Scientist: The surface this minibinder covers is a patchwork of helices and loops on a Vibrio molybdate ABC transporter substrate-binding protein.

The target sequence is: MAKNRSNLSCCLAAAMLFSSNSYSQSLTLAVANNFYRPMKALASDYTQLHSDDVEISTGSTGQLYAQIVNGAPFDLFFSADQRRPQLLVEKQLAEDQFTYAQGVLVAWSPVENLDVKSELFSANFQYLAIADPKLAPYGLAAQQMLEKHQKWQGVQNKLVIGKGLNATYQFVFTGNAQIGLLAKSQVYQQGEFQSGSVWQVPSSDYQSIKQDAVTLTLGKGKASATQFIAYLKSDRAKAIIRSYGYLTD

The 67-residue starting binder is: MKTELEILRDKVKKLFVEEFEELGAKEVEELFELIMDEELLEELSNYDEEELKKFVKSFGPFIKNSN

This is the structural model for those sequences.
């Protein structure tokens, strides 16, 4: 009877259409290095919910910015700052800028069960590691916090300046400094601090460290890009982001 | 006094200006400010002189395509 063959033909036609849709599945992200691990987790969670593939390319924000300006075929850009997303929007190379994550400053020591806040404010350390306040957002945040508590001048002779956030962590991890002012994301994952003792610096003590994303020209009007952005704004995705030591709205 | 990383930043900026001098120092410095960040600079701190020059040359397309 023709009913069974027409039903089979409809299923095959639908499968062919969905197969075509599946082959357009790649969503290509340019992601700042500090957000690579959270984005891998988000992409993994997303692919359990949706059929799209998510490809992640990482680099420093400046390197990714240069690649995008040179026409690199990314759909979405996840910057470590707000400035480069803003510049791309102004150049009409991007749209729909939003803050996807906010950095958190912590004081950390590898020593267990230490009152890090008390040790920091009493200058009870040989060396304090920070990133360069002139070059690094977390270094500026460290300076702002110490200035707000009238401690900045008193620690000058005890500072060791890391070449960047990773080097700052290494000074403390190797014992070359006793306390470091770090990103929470360096010592926090899966909803918990990994080791040592920590004081989470109140967000009111420094200028917020906002990380913004944009939809690039190639991703404009792309259903998978729109869907992924909607996913990122969901409570489910925000919980994952927070589990890596970031703030979300 | 400048930190070692601040000194490196000035050195890399000078290398950009020297490599792309035909565009003019001011324009090259403005483009340098768009690409240089703390994380990239930290990576460059592990480079020798030959690696830095190769890195600077790799930005030729970006420098020439930007306004």
């Amino acid at each position: 009877m023709a009913k069974n063959r027409s039903n089979l033909s409809c299923c095959l036609a639908a499968a062919m259409l969905f197969s075509s849709n599946s082959y357009s599945q790649s969503l290509t992200l340019a992601v700042a290095n500090n957000f690579y691990r959270p984005m891998k987790a988000l992409a993994s969670d997303y692919t359990q919910l949706h059929s799209d593939d998510v490809e992640i390319s990482t680099g420093s924000t400046g390197q990714l910015y240069a690649q995008i300006v040179n026409g690199a075929p990314f759909d979405l850009f996840f910057s470590a700052d707000q400035r480069r997303p803003q510049l791309l929007v102004e150049k009409q190379l991007a749209e729909d800028q939003f803050t996807y994550a906010q950095g958190v400053l912590v004081a950390w020591s590898p020593v267990e069960n230490l009152d890090v806040k008390s040790e920091l404010f009493s200058a009870n350390f040989q060396y304090l590691a920070i990133a360069d306040p002139k070059l690094a957002p977390y270094g500026l945040a460290a300076q702002q916090m110490l200035e707000k508590h009238q401690k900045w001048q008193g620690v000058q002779n005890k500072l060791v300046i890391g070449k960047g956030l990773n080097a700052t962590y290494q000074f403390v991890f190797t014992g070359n400094a006793q306390i470091g002012l770090l990103a929470k994301s360096q010592v926090y994952q899966q909803g918990e601090f990994q080791s040592g003792s920590v004081w989470q610096v109140p967000s009111s003590d420094y200028q917020s460290i906002k990380q913004d994303a944009v939809t690039l020209t190639l991703g404009k009007g792309k259903a998978s890009a729109t869907q992924f952005i909607a996913y990122l704004k969901s409570d489910r995705a925000k919980a994952i982001i927070r589990s890596y030591g970031y703030l979300t709205d | 006094m400048k930190t070692e990383l601040e000194i490196l930043r000035d050195k890399v900026k000078k290398l950009f200006v020297e490599e792309f001098e035909e565009l003019g120092a001011k324009e090259v410095e403005e483009l340098f400010e768009l690409i240089m960040d703390e994380e990239l600079l930290e990576e460059l701190s592990n480079y020798d002189e030959e690696e830095l020059k190769k890195f600077v040359k790799s930005f030729g397309p970006f420098i020439k395509n930007s306004n």

How do they meet?

Colleague: The binder's third helix and the loop before it lie against target N33, S60 to Q63, and K163 to A167. Its first helix meets target D132 and L135, while its second and fourth reach target Y65. All structures and binding effects here are computed, not measured in a laboratory.

Scientist: Binder E39 hydrogen-bonds to target N33 and rests against S60. What does E39→D do?

Colleague: Predicted affinity increases, and this becomes the working design. D39 keeps the same contacts, while binder E38 loses target L135. The shorter side chain may hold the acid in place with less flexibility, though the contacts alone don't explain the gain.

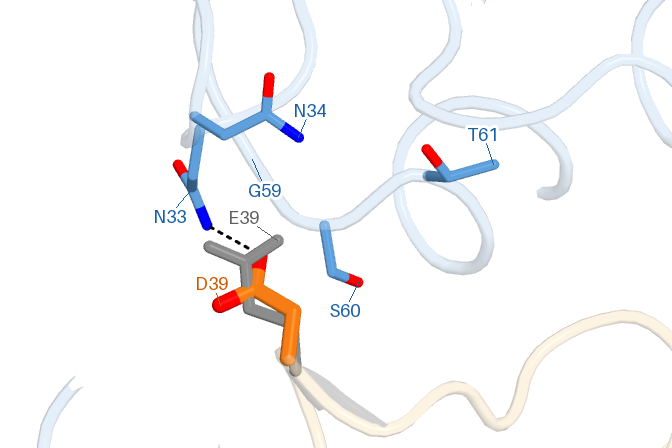
E39→D near target N33 and S60, with the old side chain gray, the new one orange and target residues blue. Throughout, dashed lines are the polar contacts of just the one model drawn; the text goes by what most predictions agree on, which may be fewer bonds.

Scientist: And L5→E, where the binder's leucine lies against target L135 and K163?

Colleague: The modelled interaction is about the same, so leucine stays. E5 hydrogen-bonds to the target K163 backbone, but leaves L135 and approaches the negatively charged D132. Those effects may cancel.

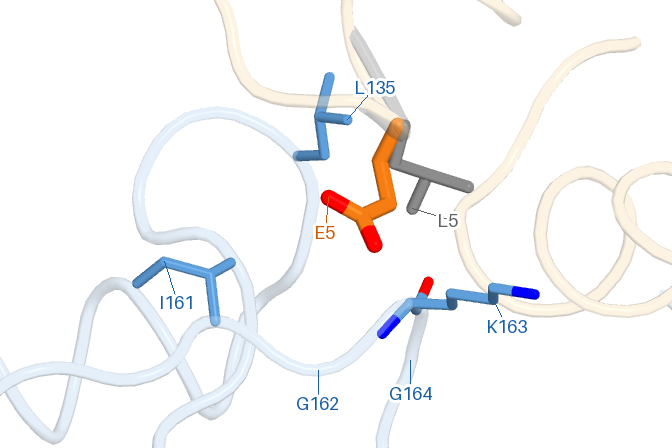
L5→E beside target L135 and K163.

Scientist: What about E42→N with F62→Y? Binder E42 contacts target K163, G164, N166 and A167, and binder F62 covers target Y65, A66 and V69.

Colleague: The pair is predicted to diminish binding greatly and is dropped. No reliable bound arrangement emerges, so there are no new contacts to interpret, and either replacement could be responsible.

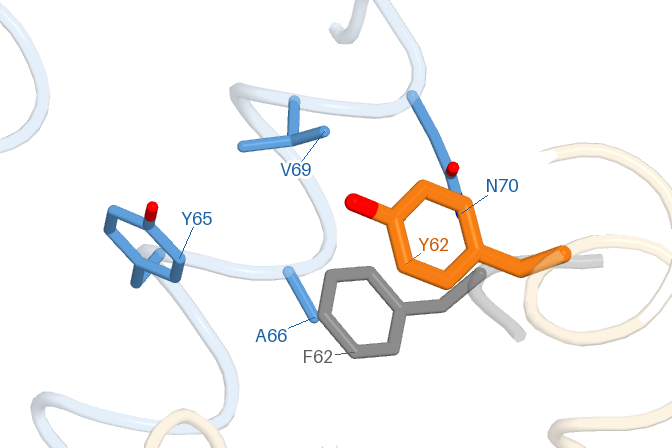
F62→Y, overlaid on the earlier design's pose, near target Y65, A66 and V69.

Scientist: Binder T3 hydrogen-bonds to target D132 and touches I161, while binder E43 grazes target Q63. How does T3→S with E43→K fare?

Colleague: Predicted affinity decreases sharply, and neither is kept. The binder cannot be placed with confidence. Serine removes a methyl group and lysine reverses a charge, but their effects can't be separated.

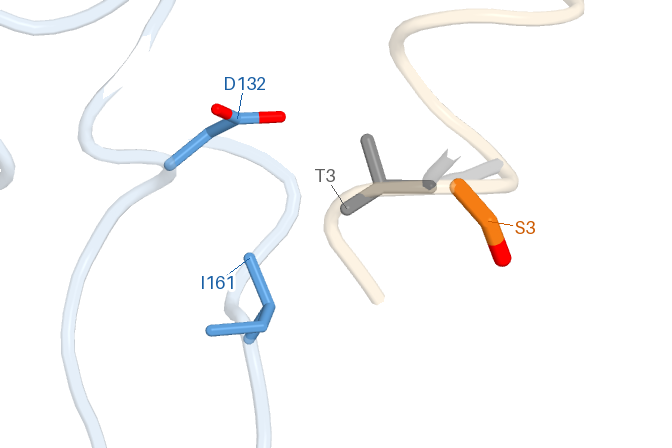
T3→S, overlaid on the earlier design's pose, near target D132 and I161.

Scientist: What happens with F62→I alone, at the binder's fourth-helix contact with target Y65, A66 and V69?

Colleague: The modelled interaction gets much weaker, so phenylalanine stays. I62 touches target A66 and N70 but loses Y65 and V69. A broad, flat ring probably spans this helical surface better than a short, branched chain.

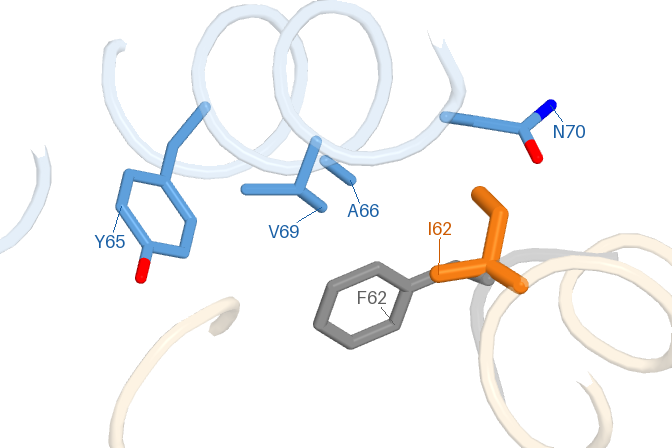
F62→I beside target Y65, A66, V69 and N70.

Scientist: How about L5→M with P61→K? Binder L5 meets target L135 and K163, and binder P61 just brushes target N70.

Colleague: Predicted affinity is essentially unchanged, and the working design stands. M5 keeps only target K163, while K61 rests against target N70 and hydrogen-bonds to its backbone. The replacements may offset each other, or both may matter little.

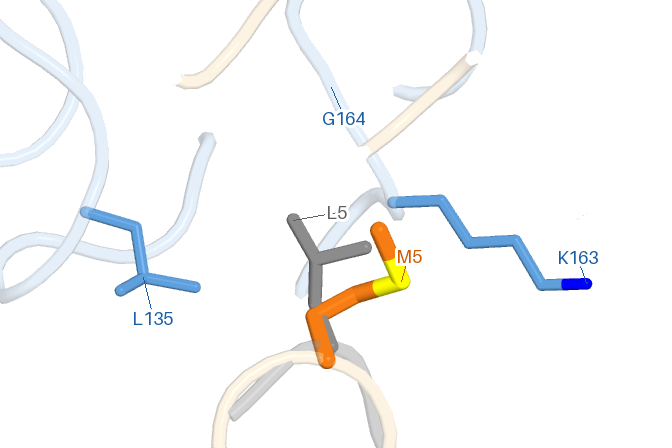
L5→M near target L135, K163 and G164.

Scientist: Suppose that same L5→M comes with S66→T, where the binder's serine lightly touches target V69?

Colleague: This pair is predicted to boost binding, and both enter the working design. M5 again contacts target K163, and T66 still only skims V69. The previous design makes threonine a tempting explanation, but neither replacement appears alone, and the contacts show no clear cause.

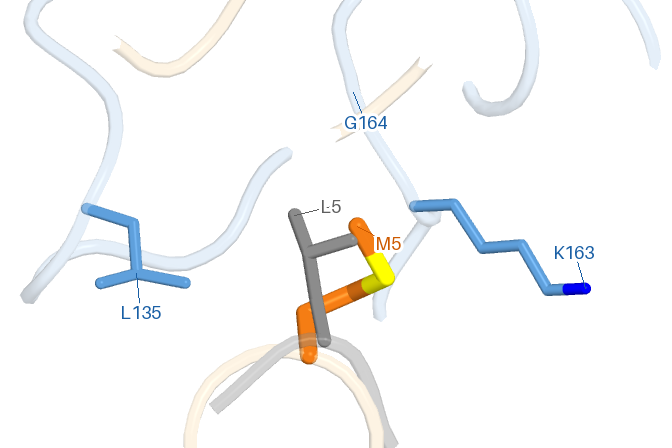
L5→M with target L135, K163 and G164 alongside.

Scientist: In the binder's first helix, E4 grazes target K163, and E6 lies against target D132, K134 and L135. What of E4→R with E6→L?

Colleague: There is a large decrease in predicted affinity, so both glutamates stay. R4 has no stable contact, L6 retains target K134 and L135, and binder L41 gains L135. Removing acids near two target lysines may cost more than relieving the repulsion from D132 gains.

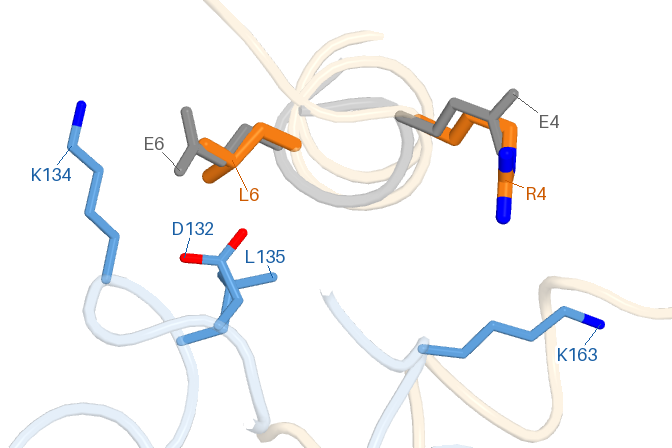
E4→R and E6→L near target D132, K134, L135 and K163.

Scientist: Binder E38 touches target A136 and G164 and hydrogen-bonds to the L165 backbone. What does E38→Y do?

Colleague: The modelled interaction gets weaker, and glutamate stays. Y38 adds contacts with target A131, L135 and K163, and backbone hydrogen bonds to G162, K163 and G164. However, the L165 bond disappears, as does binder E42's bond to target A167. Those bonds may matter more than wider coverage, since acids suit the exposed backbone NH groups at the start of a helix.

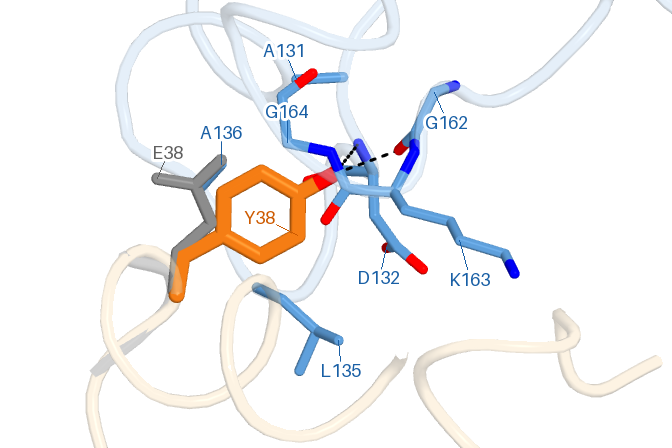
E38→Y among target A131, L135, A136 and G162 to G164.

Scientist: And L34→M with E42→D? Binder L34 touches target Y65 and bonds through its backbone to R84, while binder E42 hydrogen-bonds to the target A167 backbone.

Colleague: Predicted affinity decreases steeply, and the pair is set aside. There is no dependable model of the complex. Aspartate might be too short to reach the target backbone, but methionine could also contribute.

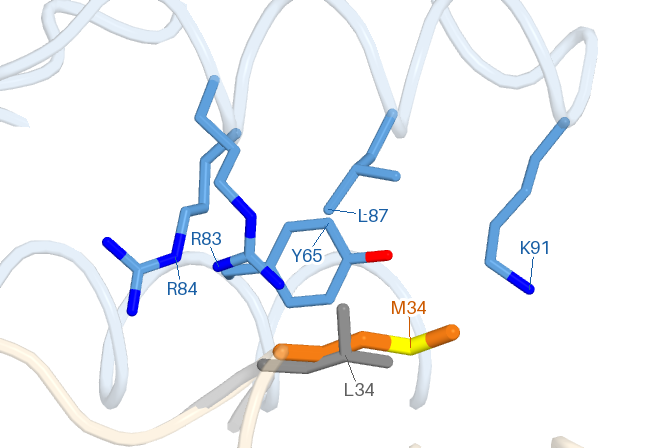
L34→M near target Y65, R84 and L87.

Scientist: Binder L41, in the third helix, makes only glancing contact with target L135. What about L41→I?

Colleague: It is predicted to diminish binding severely, so leucine stays. The binder has no reliable placement, which so slight a contact doesn't explain. Isoleucine branches next to the backbone and may disturb this central helix.

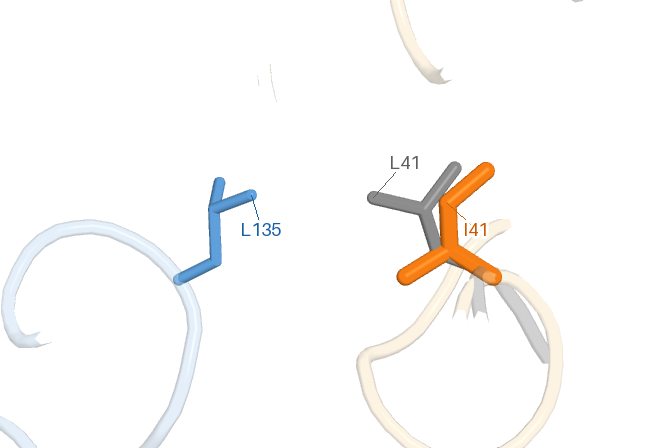
L41→I beside target L135.

Scientist: How does R9→Y with L23→V fare? Binder R9 brushes target L135, and binder L23, in a loop, has no lasting target contact.

Colleague: The modelled interaction gets stronger, and both join the working design. Y9 settles against target L135, V23 stays off the interface, and binder F62 regains contact with target Y65. An aromatic ring against leucine is a plausible benefit, though an indirect effect of valine can't be excluded.

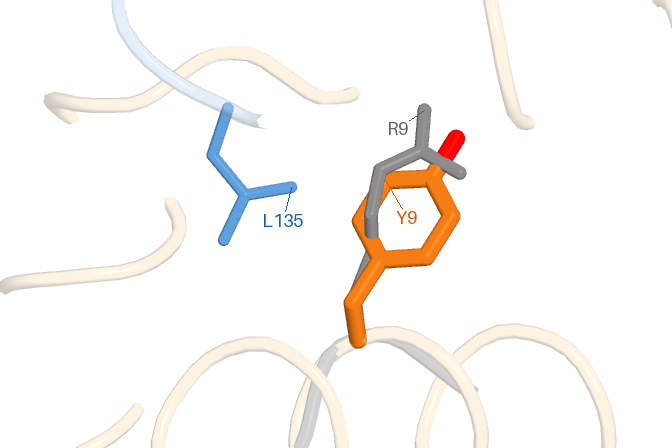
R9→Y beside target L135.

Scientist: Binder D39 hydrogen-bonds to target N33, and binder T66 skims target V69 and K91. What follows from D39→E with T66→S?

Colleague: Predicted affinity decreases greatly, so neither is adopted. E39 touches target N33 and S60 without the hydrogen bond, S66 grazes V69, and binder L41 gains target L135. This fits the earlier preference for aspartate, although glutamate makes that bond in the starting design and serine may share the blame.

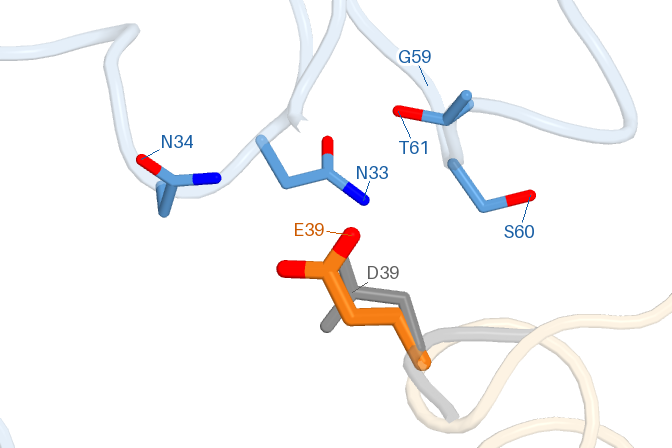
D39→E near target N33, S60 and T61.

Scientist: What about I7→K, at a first-helix binder position with no persistent target contact?

Colleague: Predicted binding hardly changes, and isoleucine stays. K7 finds no steady partner either, which probably explains why a charge is tolerated there.

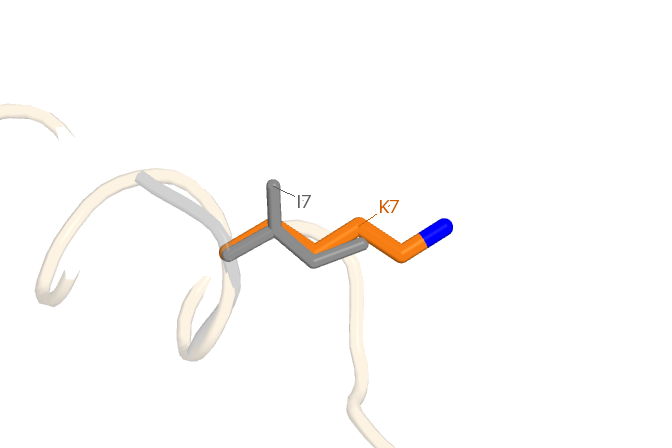
I7→K, with no target residue close enough to draw.

Scientist: Binder L40 rests against target Q63. What does L40→T do?

Colleague: The modelled interaction gets far weaker, so leucine remains. T40 hydrogen-bonds to target S60 and the T61 and G62 backbones. Binder L34, L41 and E43 also gain contacts with target L87, L135 and Q63, respectively. Polar groups must shed water to form such bonds, so they may not repay the loss of leucine's packing, and threonine also favors helices less.

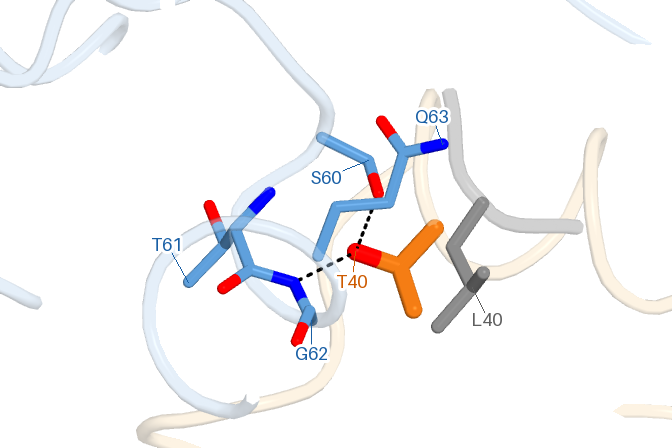
L40→T beside target S60, T61, G62 and Q63.

Scientist: And I35→F with D39→E? Binder I35 lightly touches target G62, Q63, A66 and R84, and binder D39 bonds to target N33.

Colleague: Together they are predicted to diminish binding sharply, and both are discarded. No trustworthy bound arrangement appears. The ring might crowd the interface, but glutamate is already the less favored acid at binder position 39, so phenylalanine's role is unclear.

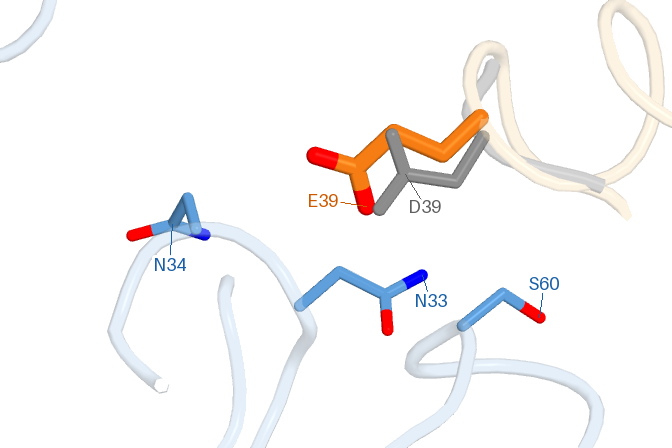
D39→E, overlaid on the earlier design's pose, near target N33, N34 and S60.

Scientist: What of E38→M with D39→L? These binder acids hydrogen-bond to the target L165 backbone and to N33, respectively.

Colleague: Predicted affinity decreases by a wide margin, and the acids stay. The complex can't be modelled confidently. Neither nonpolar side chain can reproduce those bonds, a likely cause, though their shares are unknown.

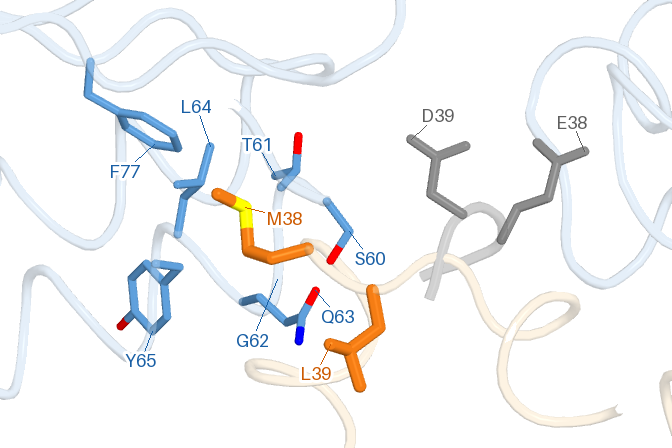
E38→M and D39→L, overlaid on the earlier design's pose, with target S60 to Y65 and F77.

Scientist: Binder E33 bonds through its backbone to target R84, and binder E42 meets target K163, G164 and the A167 backbone. How does E33→I with E42→L fare?

Colleague: The modelled interaction gets much weaker, leaving the working design as it is. I33 keeps its backbone bond, but L42 only grazes target K163. Binder L34 and L41 gain target L87 and L135. Losing E42's hydrogen bond is a plausible cause, although this pair doesn't isolate it.

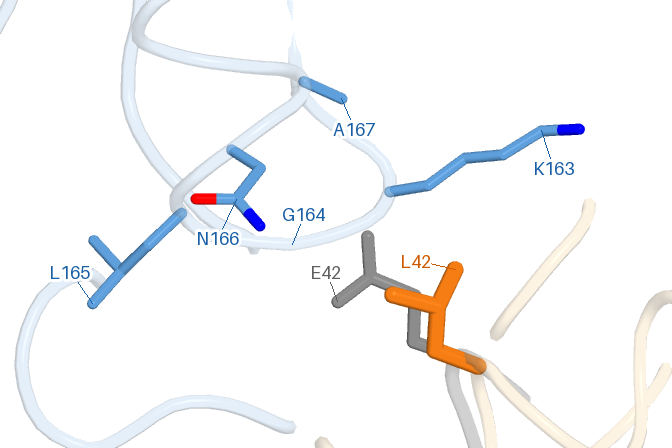
E42→L near target K163 to A167.

Scientist: Which design comes out best overall?

Colleague: The one carrying L5→M, R9→Y, L23→V, E39→D and S66→T. Its predicted binding is far stronger than the starting design's, and its interface is modelled with confidence.

Its sequence is: MKTEMEILYDKVKKLFVEEFEEVGAKEVEELFELIMDEDLLEELSNYDEEELKKFVKSFGPFIKNTN

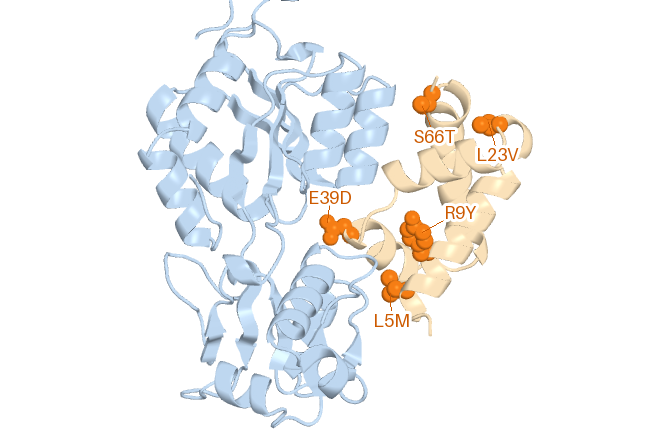
The whole final complex, with the target pale blue, the binder pale orange and side chains that differ from the start as orange spheres.

Scientist: So what does this target want from a binder?

Colleague: The predictions favor well-placed acids on the binder's third helix: a short aspartate at 39 for target N33, and glutamates at 38 and probably 42 for the target backbone at L165 and A167. Between them, binder positions 40 and 41 favor leucine, and position 62 favors phenylalanine against target Y65, A66 and V69. Binder D37 bonds to target S60 to G62, but is never varied.

Paired replacements give less certain support for binder Y9 against target L135, and for binder E4 and E6 near target K163 and K134. The predictions argue against threonine at binder position 40, isoleucine at 41 or 62, and giving up the interface acids, even for a side chain that touches more of the target.